# Mutations at the interface of a minibinder and an SMP-30/gluconolactonase/LRE family protein

Target, from Pseudonocardiaceae: MAANGTVYFTDPDFQRANRPDEMSGKTGVFRVTNGVVTLIDDTIRQPNGVQLSPDGKTLYVGGNASGKIYKYPVNADGSTGPRTDFAALGGTDGGTVDCAGNVYQVTYGDGKVNVFSPAGQRLGTISAGRNATNVAFGGPDRTTLYITSGTPSTGGNTGNFGLYSIGLNVPGWPY

Starting binder, 73 residues: ESFVADNITAEREGDDLRYTEIDEDGNEHTAIARRTDDGVQLTFSENPDISIEFKDEDALIQFITTIFPGLRN

Co-folded model of the target and the binder:
């Protein structure tokens, strides 16, 4: 959720009954403010996942089929400016941001946590367990990155779910 | 010895580098940096299920000094 009460989302999160316009059922990036739905972008193939920067001035959107994370400047009224590329990454899944604007993005194909600076530079790739599925900050001062993942399979014992953690120096953004 | 951060030292261990942090209680926490075909991998003695891949050693040092200054994970 952004400042001024605007919510950003992608299809299929937008498929709801009682939509009054042709945007219902369309693949796209949308915003809603005070019940009014507006299309932002319908040119991204398989748009997936939205996240806002801590200052609310940048919207990140994953382009799963195009293999990129895109960004838009966000105006005070919730409208967006021109799209540009943020980083190269396909298969985007769950993610989060920290207070410095670093982006932590899980990729479903390889189960990794991809870490990018606000400028889109890859800082590193975190592996936890067999196949990471989601991330969230918590713990004292919100500096612990928790990672849900499959546990390692060994000796016929197959773990289905594990919670891993790594302590970081930058707190997570409190959404 | 070379320092990566105030409380972290690095020592060569064969072809690997071992980073050691001494906490306020005097306990040692270690991580191993190993060059791979694709870059550098950092692993942790106390948390063997976590590893971090970097493009090169410069990226690893940047990560340690900005986002992940401790080896206590």
């Amino acid at each position: 959720m952004a400042a001024n009460g605007t919510v950003y989302f992608t299809d299929p999160d937008f498929q709801r009954a009682n939509r009054p316009d042709e945007m219902s059922g369309k693949t796209g990036v949308f915003r809603v403010t005070n019940g009014v739905v507006t299309l932002i972008d319908d040119t991204i193939r398989q748009p997936n996942g939205v996240q806002l920067s801590p200052d609310g001035k940048t919207l990140y959107v994953g382009g799963n089929a195009s293999g990129k994370i895109y960004k838009y400047p966000v105006n005070a009224d919730g409208s967006t400016g021109p799209r540009t590329d943020f980083a190269a990454l396909g298969g985007t899944d769950g993610g989060t941001v920290d207070c410095a604007g670093n982006v932590y993005q899980v990729t479903y194909g390889d189960g990794k946590v991809n870490v990018f600076s606000p400028a889109g530079q890859r800082l590193g790739t975190i592996s936890a367990g067999r196949n990471a599925t989601n991330v969230a900050f918590g713990g004292p001062d919100r500096t612990t990155l928790y990672i849900t993942s499959g546990t390692p399979s060994t000796g016929g014992n197959t773990g289905n779910f594990g919670l891993y953690s790594i302590g970081l120096n930058v707190p997570g953004w409190p959404y | 010895e070379s320092f990566v951060a105030d409380n972290i030292t690095a020592e060569r261990e064969g072809d690997d580098l071992r980073y050691t942090e001494i906490d306020e209680d005097g306990n040692e926490h270690t991580a191993i940096a190993r060059r791979t075909d694709d870059g550098v991998q950092l692993t942790f003695s106390e948390n063997p299920d976590i590893s971090i891949e970097f493009k090169d050693e410069d990226a690893l040092i940047q990560f340690i000094t900005t986002i992940f200054p401790g080896l206590r994970n």

The site combined an exposed strand edge with a hydrophobic patch. Binder Asp49, Ser51 and Glu53, in and just before strand 6, formed backbone hydrogen bonds with target Gly129, Ser127 and Thr125. Binder Ile50, Ile52 and Phe54 packed along the same stretch, while Phe63 and Ile67 of the binder's helix covered target Leu123. All structures and binding outcomes described here were predicted computationally, not measured.

## 1. Asn47→Ala/Pro69→His

This mutant was a poorer predicted binder than the starting design, which remained the incumbent. Binder Ala47 lost the hydrogen bond to the backbone of target Ser165. His69 added a contact with target Leu168, apparently without compensating.

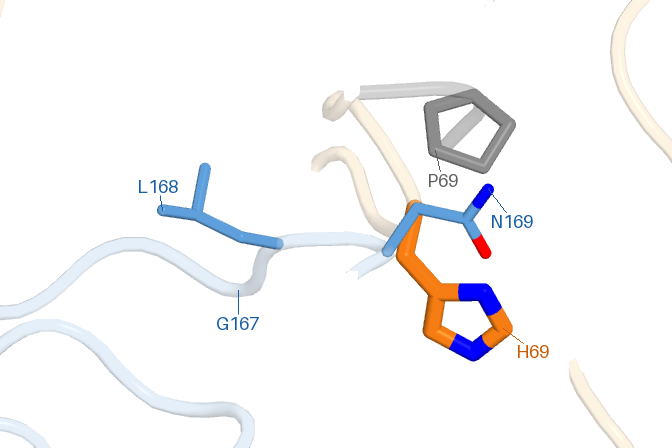
Pro69→His near target Leu168 and Asn169, with the old side chain gray, the new one orange and target residues blue. These views use one predicted model apiece and draw its polar contacts as dashes; a bond that most other predictions lack is treated as absent in the text.

## 2. Asp49→Pro/Glu53→Asp

Predicted binding was essentially unchanged, and the incumbent stayed. Both binder positions kept their backbone hydrogen bonds, and Pro49 still lay against target Tyr164. Bonds made by the main chain can survive a change of side chain.

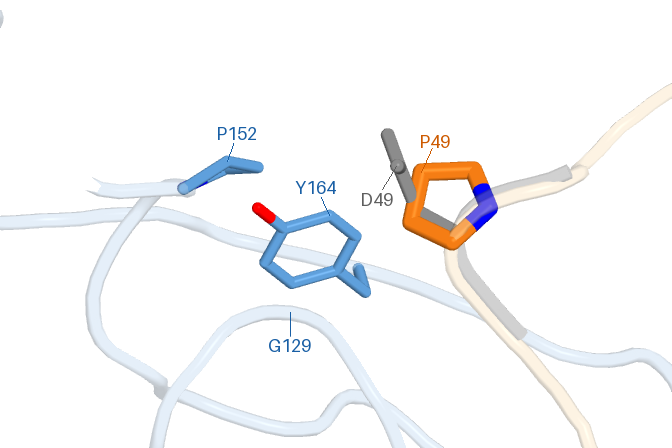
Asp49→Pro beside target Gly129, Pro152 and Tyr164.

## 3. Asp49→Leu/Ile52→Leu

The pair gave a poorer predicted binder and was dropped. Binder Leu49 reached target Pro152, and Leu52 reached target Ile166, but the backbone bond to target Gly129 disappeared. The extra packing may have come at the expense of strand pairing.

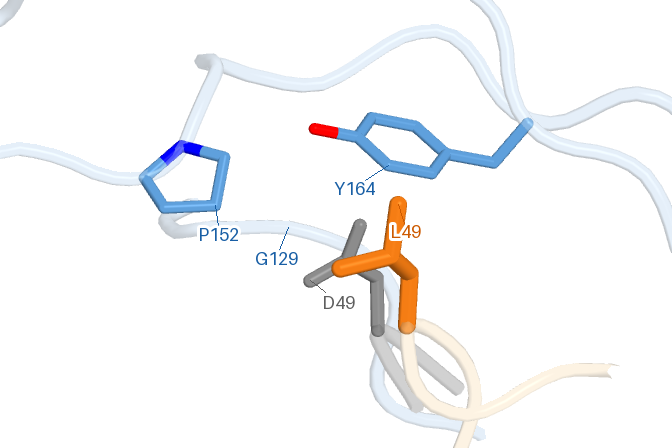
Asp49→Leu with target Gly129, Pro152 and Tyr164.

## 4. Ile67→Phe/Pro69→Tyr

A much poorer predicted binder resulted. Binder Ile67 had touched target Leu123 and Leu168, and Pro69 had rested on target Asn169. The mutant could not be placed reliably, so contacts could not show which aromatic replacement was responsible.

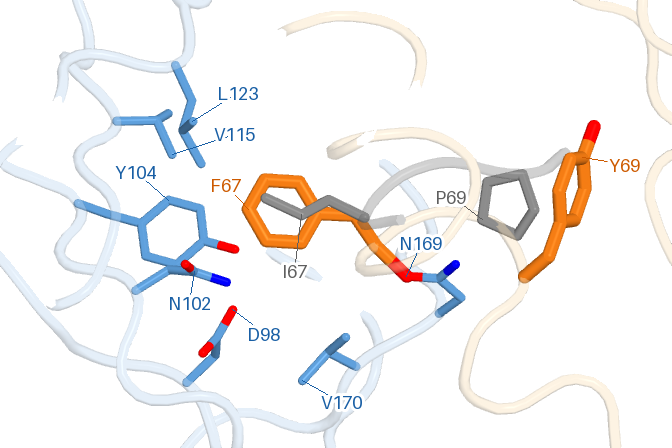
Ile67→Phe/Pro69→Tyr near target Asn102, Leu123 and Asn169.

## 5. Ile52→Ala/Ile67→Ala

This mutant was a far poorer predicted binder, with no dependable binding mode. The binder's two isoleucines had covered target Ile126, Leu123 and Leu168. Cutting both to methyl groups probably removed too much hydrophobic surface.

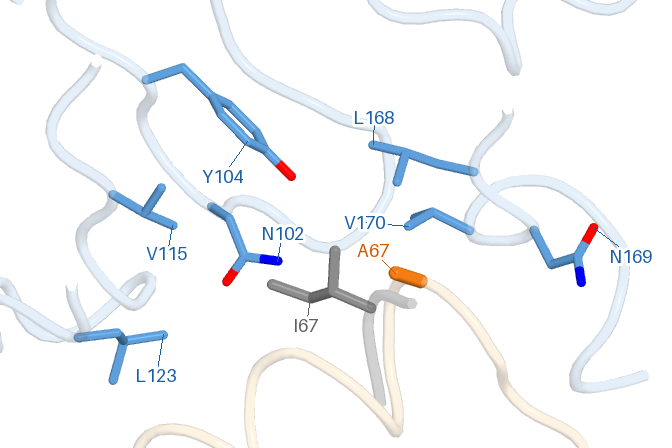
Ile67→Ala near target Leu123, Leu168 and Val170.

## 6. Ile67→Phe/Phe68→Met

The mutant was a better predicted binder and became the incumbent. Binder Phe67 kept the isoleucine's contacts, including the backbone bond to target Asn169, and extended to target Asn102 and Val170. Met68 gave up packing against target Ile166 and only grazed the surface.

The ring at 67 plausibly filled the patch more fully, although neither mutation was tested alone. Its presence in mutant 4 suggested either that Tyr69 was harmful there or that Phe67 needed the change at 68.

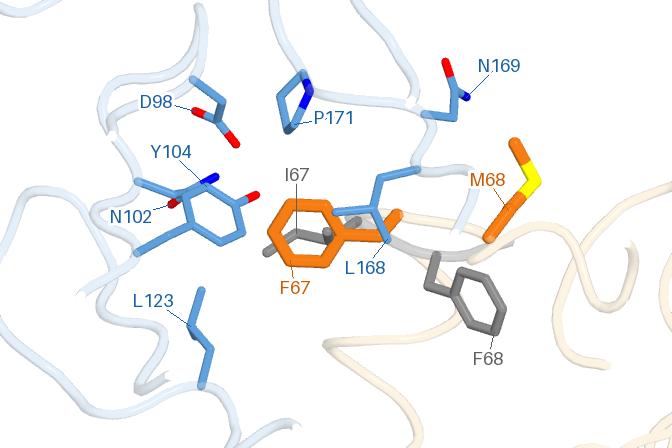
Ile67→Phe/Phe68→Met among target Asn102, Leu123, Leu168 and Asn169.

## 7. Ser51→Thr/Phe63→Met

Relative to the new incumbent, this was a poorer predicted binder. Binder Thr51 preserved the backbone bond to target Ser127. Met63 touched target Asn102 and Leu123, while binder Phe67 lost both, suggesting that the helix sat less favorably.

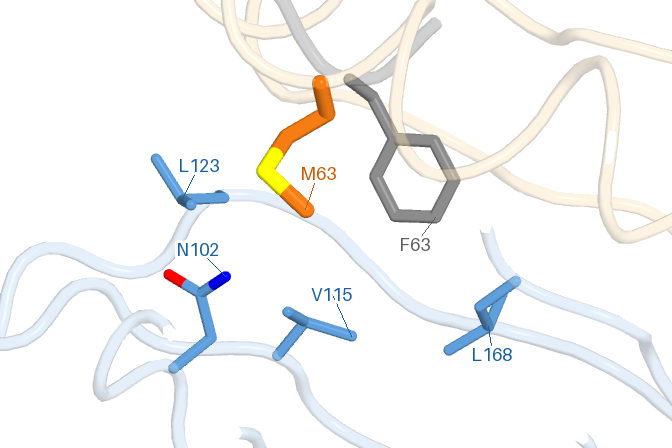
Phe63→Met with target Asn102, Val115, Leu123 and Leu168.

## 8. Ser51→Pro/Phe67→His

These mutations made a much poorer predicted binder whose placement was uncertain. Proline lacks the amide hydrogen used in strand pairing and may have disrupted the link to target Ser127. Histidine, more polar than phenylalanine, may also have suited the target's leucines less well.

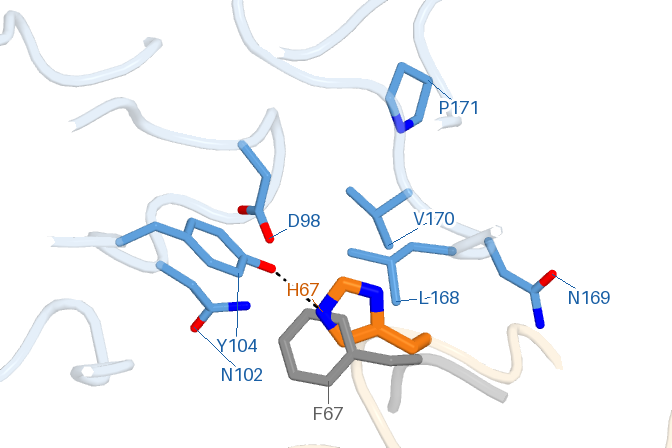
Phe67→His near target Asn102, Leu168 and Val170.

## 9. Ile50→Ala/Phe63→Arg

The outcome was a far poorer predicted binder, and no credible complex emerged. Binder Ile50 had contacted target Ala128 and Ile166, and Phe63 target Leu123 and Leu168. Shrinking one nonpolar side chain and charging the other could each have been costly.

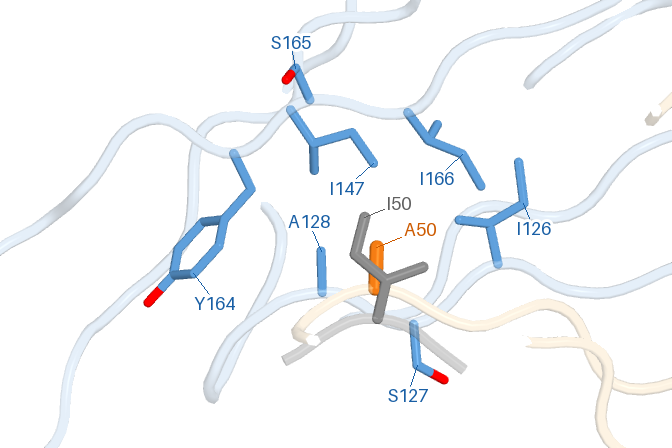
Ile50→Ala near target Ile126, Ala128 and Ile166.

## 10. Glu53→Asp/Met68→Lys

This pair yielded a better predicted binder, and both mutations were carried forward. Binder Asp53 kept the backbone bond to target Thr125, while Lys68 settled against target Asn169, which methionine had only brushed. Asp53 had brought no gain alongside Pro49 in mutant 2, hinting at a role for Lys68 without isolating it.

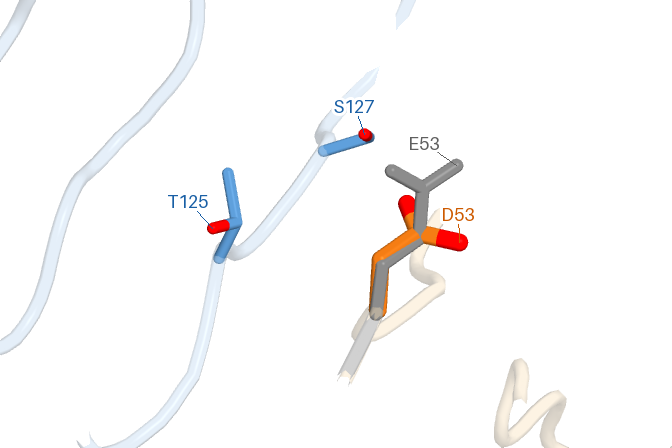
Glu53→Asp beside target Thr125 and Ser127.

## 11. Phe54→Asn/Lys68→Ala

The mutant was a comparable predicted binder and was not adopted. Binder Asn54 traded packing against target Leu123 and Gly124 for a hydrogen bond to that leucine's backbone, perhaps an even exchange. Ala68 still met target Asn169, so this contact did not require a charge.

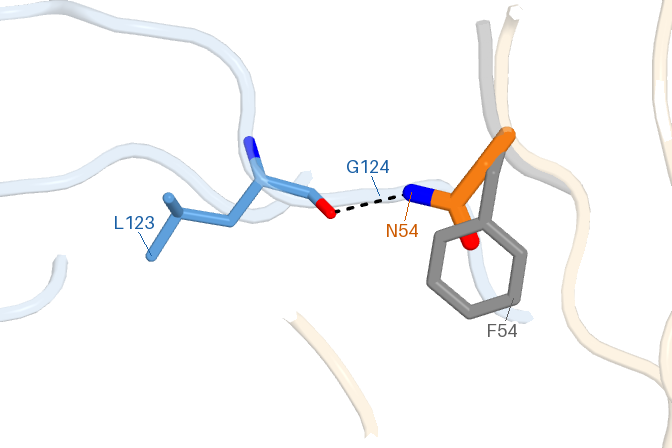
Phe54→Asn beside target Leu123 and Gly124.

## 12. Val40→Tyr/Thr66→Leu

A better predicted binder resulted and replaced the incumbent. Binder Thr66 had scarcely reached the target, whereas Leu66 packed against target Leu123, plausibly extending the helix's hydrophobic face. Binder position 40 made no persistent target contact before or after, though an indirect contribution could not be excluded.

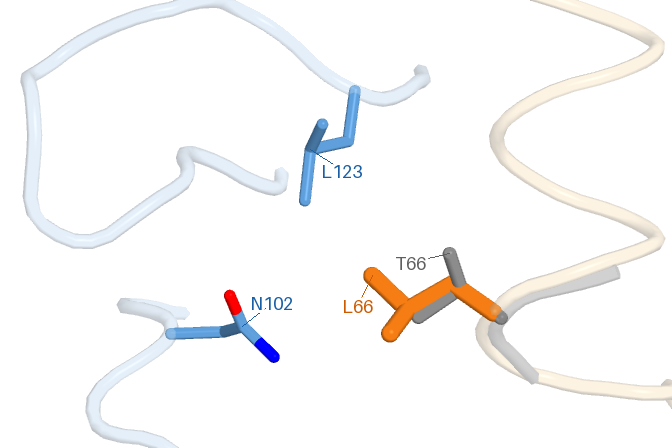
Thr66→Leu with target Asn102 and Leu123.

## 13. Asp49→Ile/Ile52→Thr

This was a much poorer predicted binder that could not be positioned with confidence. Binder Thr52 put a hydroxyl where isoleucine had met target Ile126, a likely mismatch. Ile49 may also have disturbed the loop that bonded to target Gly129.

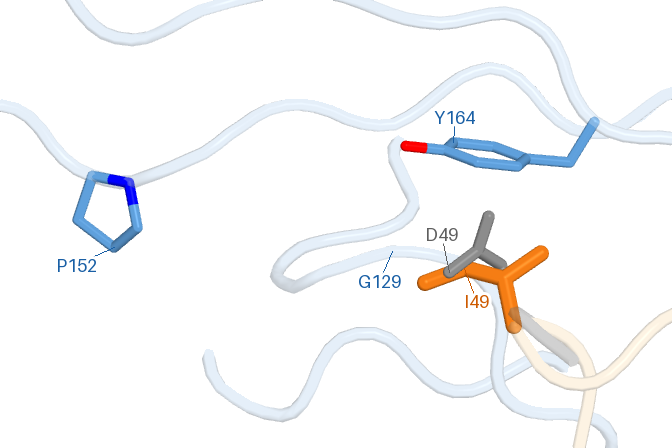
Asp49→Ile near target Gly129, Pro152 and Tyr164.

## 14. Leu66→Ile/Phe67→Tyr

The two mutations produced a far poorer predicted binder. Binder Ile66 lost contact with target Leu123. Tyr67 left target Leu168 and Val170 for target Ser117 and Pro118, and the backbone bonds to target Asn169 and Gly167 were lost. The added hydroxyl, or β-branching within the helix, may have displaced this segment.

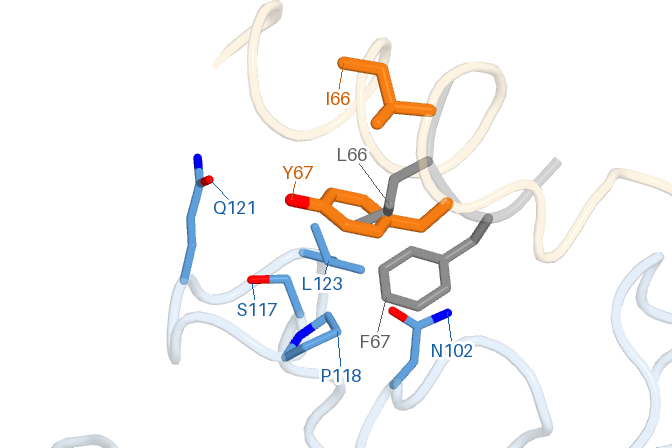
Leu66→Ile/Phe67→Tyr near target Ser117, Pro118 and Leu123, with the old binder overlaid on the new pose.

## 15. Asp49→Lys/Ile52→Val

The mutant was a poorer predicted binder. Binder Val52 still contacted target Ile126, but Phe63 lost target Leu123. Binder Lys49 stayed against target Tyr164 without the backbone bond to target Gly129, a loss shared with mutant 3 and a possible cause in both.

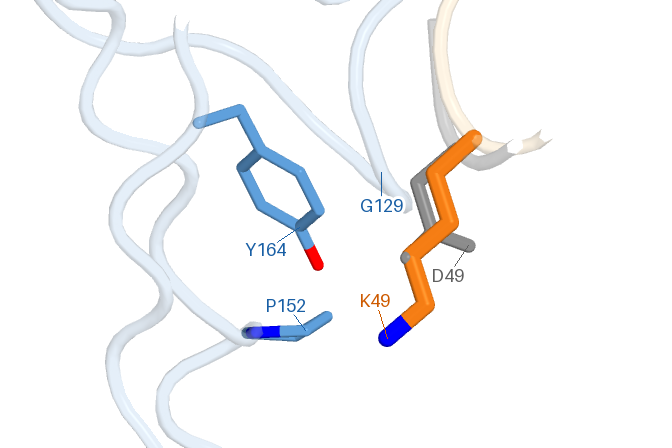
Asp49→Lys beside target Gly129, Pro152 and Tyr164.

## 16. Ser51→Thr/Phe54→Arg

This combination was a much poorer predicted binder. Binder Thr51 stayed paired, and Arg54 hydrogen-bonded to the backbone of target Arg122 and Leu123. However, binder Phe67 lost target Leu123, Val170 and its bond to target Asn169. The new polar contacts apparently did not offset the loosened helix.

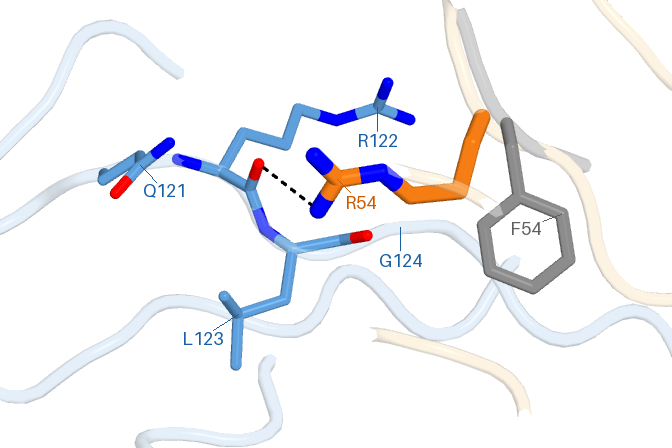
Phe54→Arg with target Arg122, Leu123 and Gly124.

## 17. Ile50→Tyr/Phe63→Gln

The result was a far poorer predicted binder that sat differently on the target. Binder Tyr50 bonded to the backbone of target Ser165 in place of binder Asn47, and both Gln63 and Phe67 of the binder left target Leu123. Extra bulk at 50 or polarity at 63 could have driven the shift.

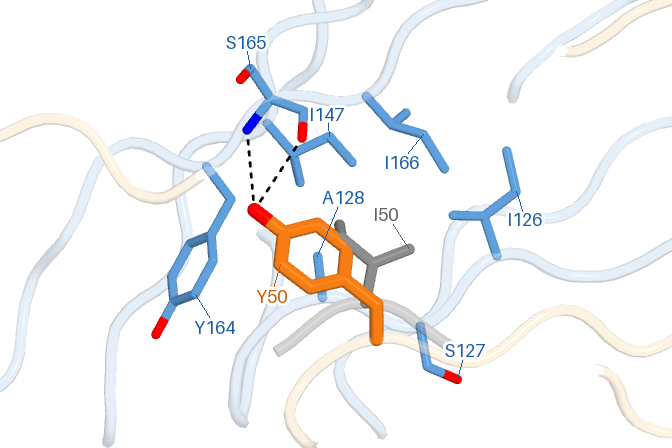
Ile50→Tyr near target Ala128, Tyr164 and Ser165.

## The resulting design

Mutant 12 was the best overall: ESFVADNITAEREGDDLRYTEIDEDGNEHTAIARRTDDGYQLTFSENPDISIDFKDEDALIQFITLFKPGLRN

It carried Val40→Tyr/Glu53→Asp/Thr66→Leu/Ile67→Phe/Phe68→Lys and was a much better predicted binder than the starting design, with a confidently modelled interface.

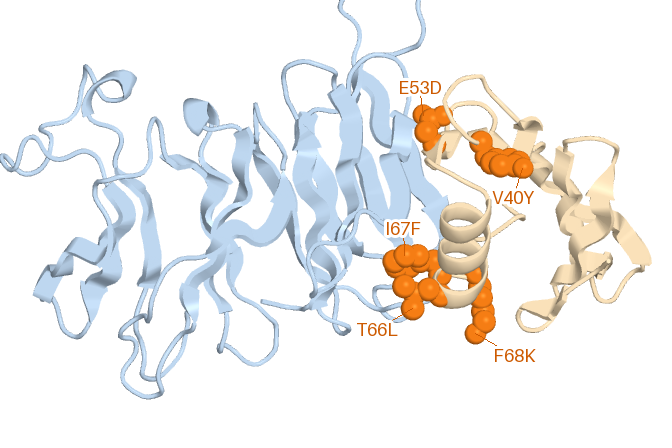
The final complex, with the target pale blue, the binder pale orange and side chains that differ from the start as orange spheres.

## What the target wants from a binder

The predictions favored backbone pairing of binder positions 49, 51 and 53 with target Gly129, Ser127 and Thr125. Asp or Pro at 49 and Glu or Asp at 53 preserved it. Binder Ile50 and Ile52 supplied nonpolar packing against target Ala128 and Ile126, and binder Asn47 added a hydrogen bond to target Ser165.

They also favored a hydrophobic cluster of binder Phe54, Phe63, Leu66 and Phe67 around target Leu123, with the last ring reaching target Leu168 and Val170. Binder positions 54 and 68 allowed some variation, accepting Asn and Ala together.

Because mutations came in pairs, individual liabilities remained inferences. In the binder, the predictions disfavored Leu, Ile or Lys at 49, Pro or Thr at 51, Arg at 54, replacement of Asn47 or Pro69, and smaller or more polar side chains at 50, 52, 63 and 67. Added contacts did not improve predicted binding when the strand pairing or the seating of the helix was lost.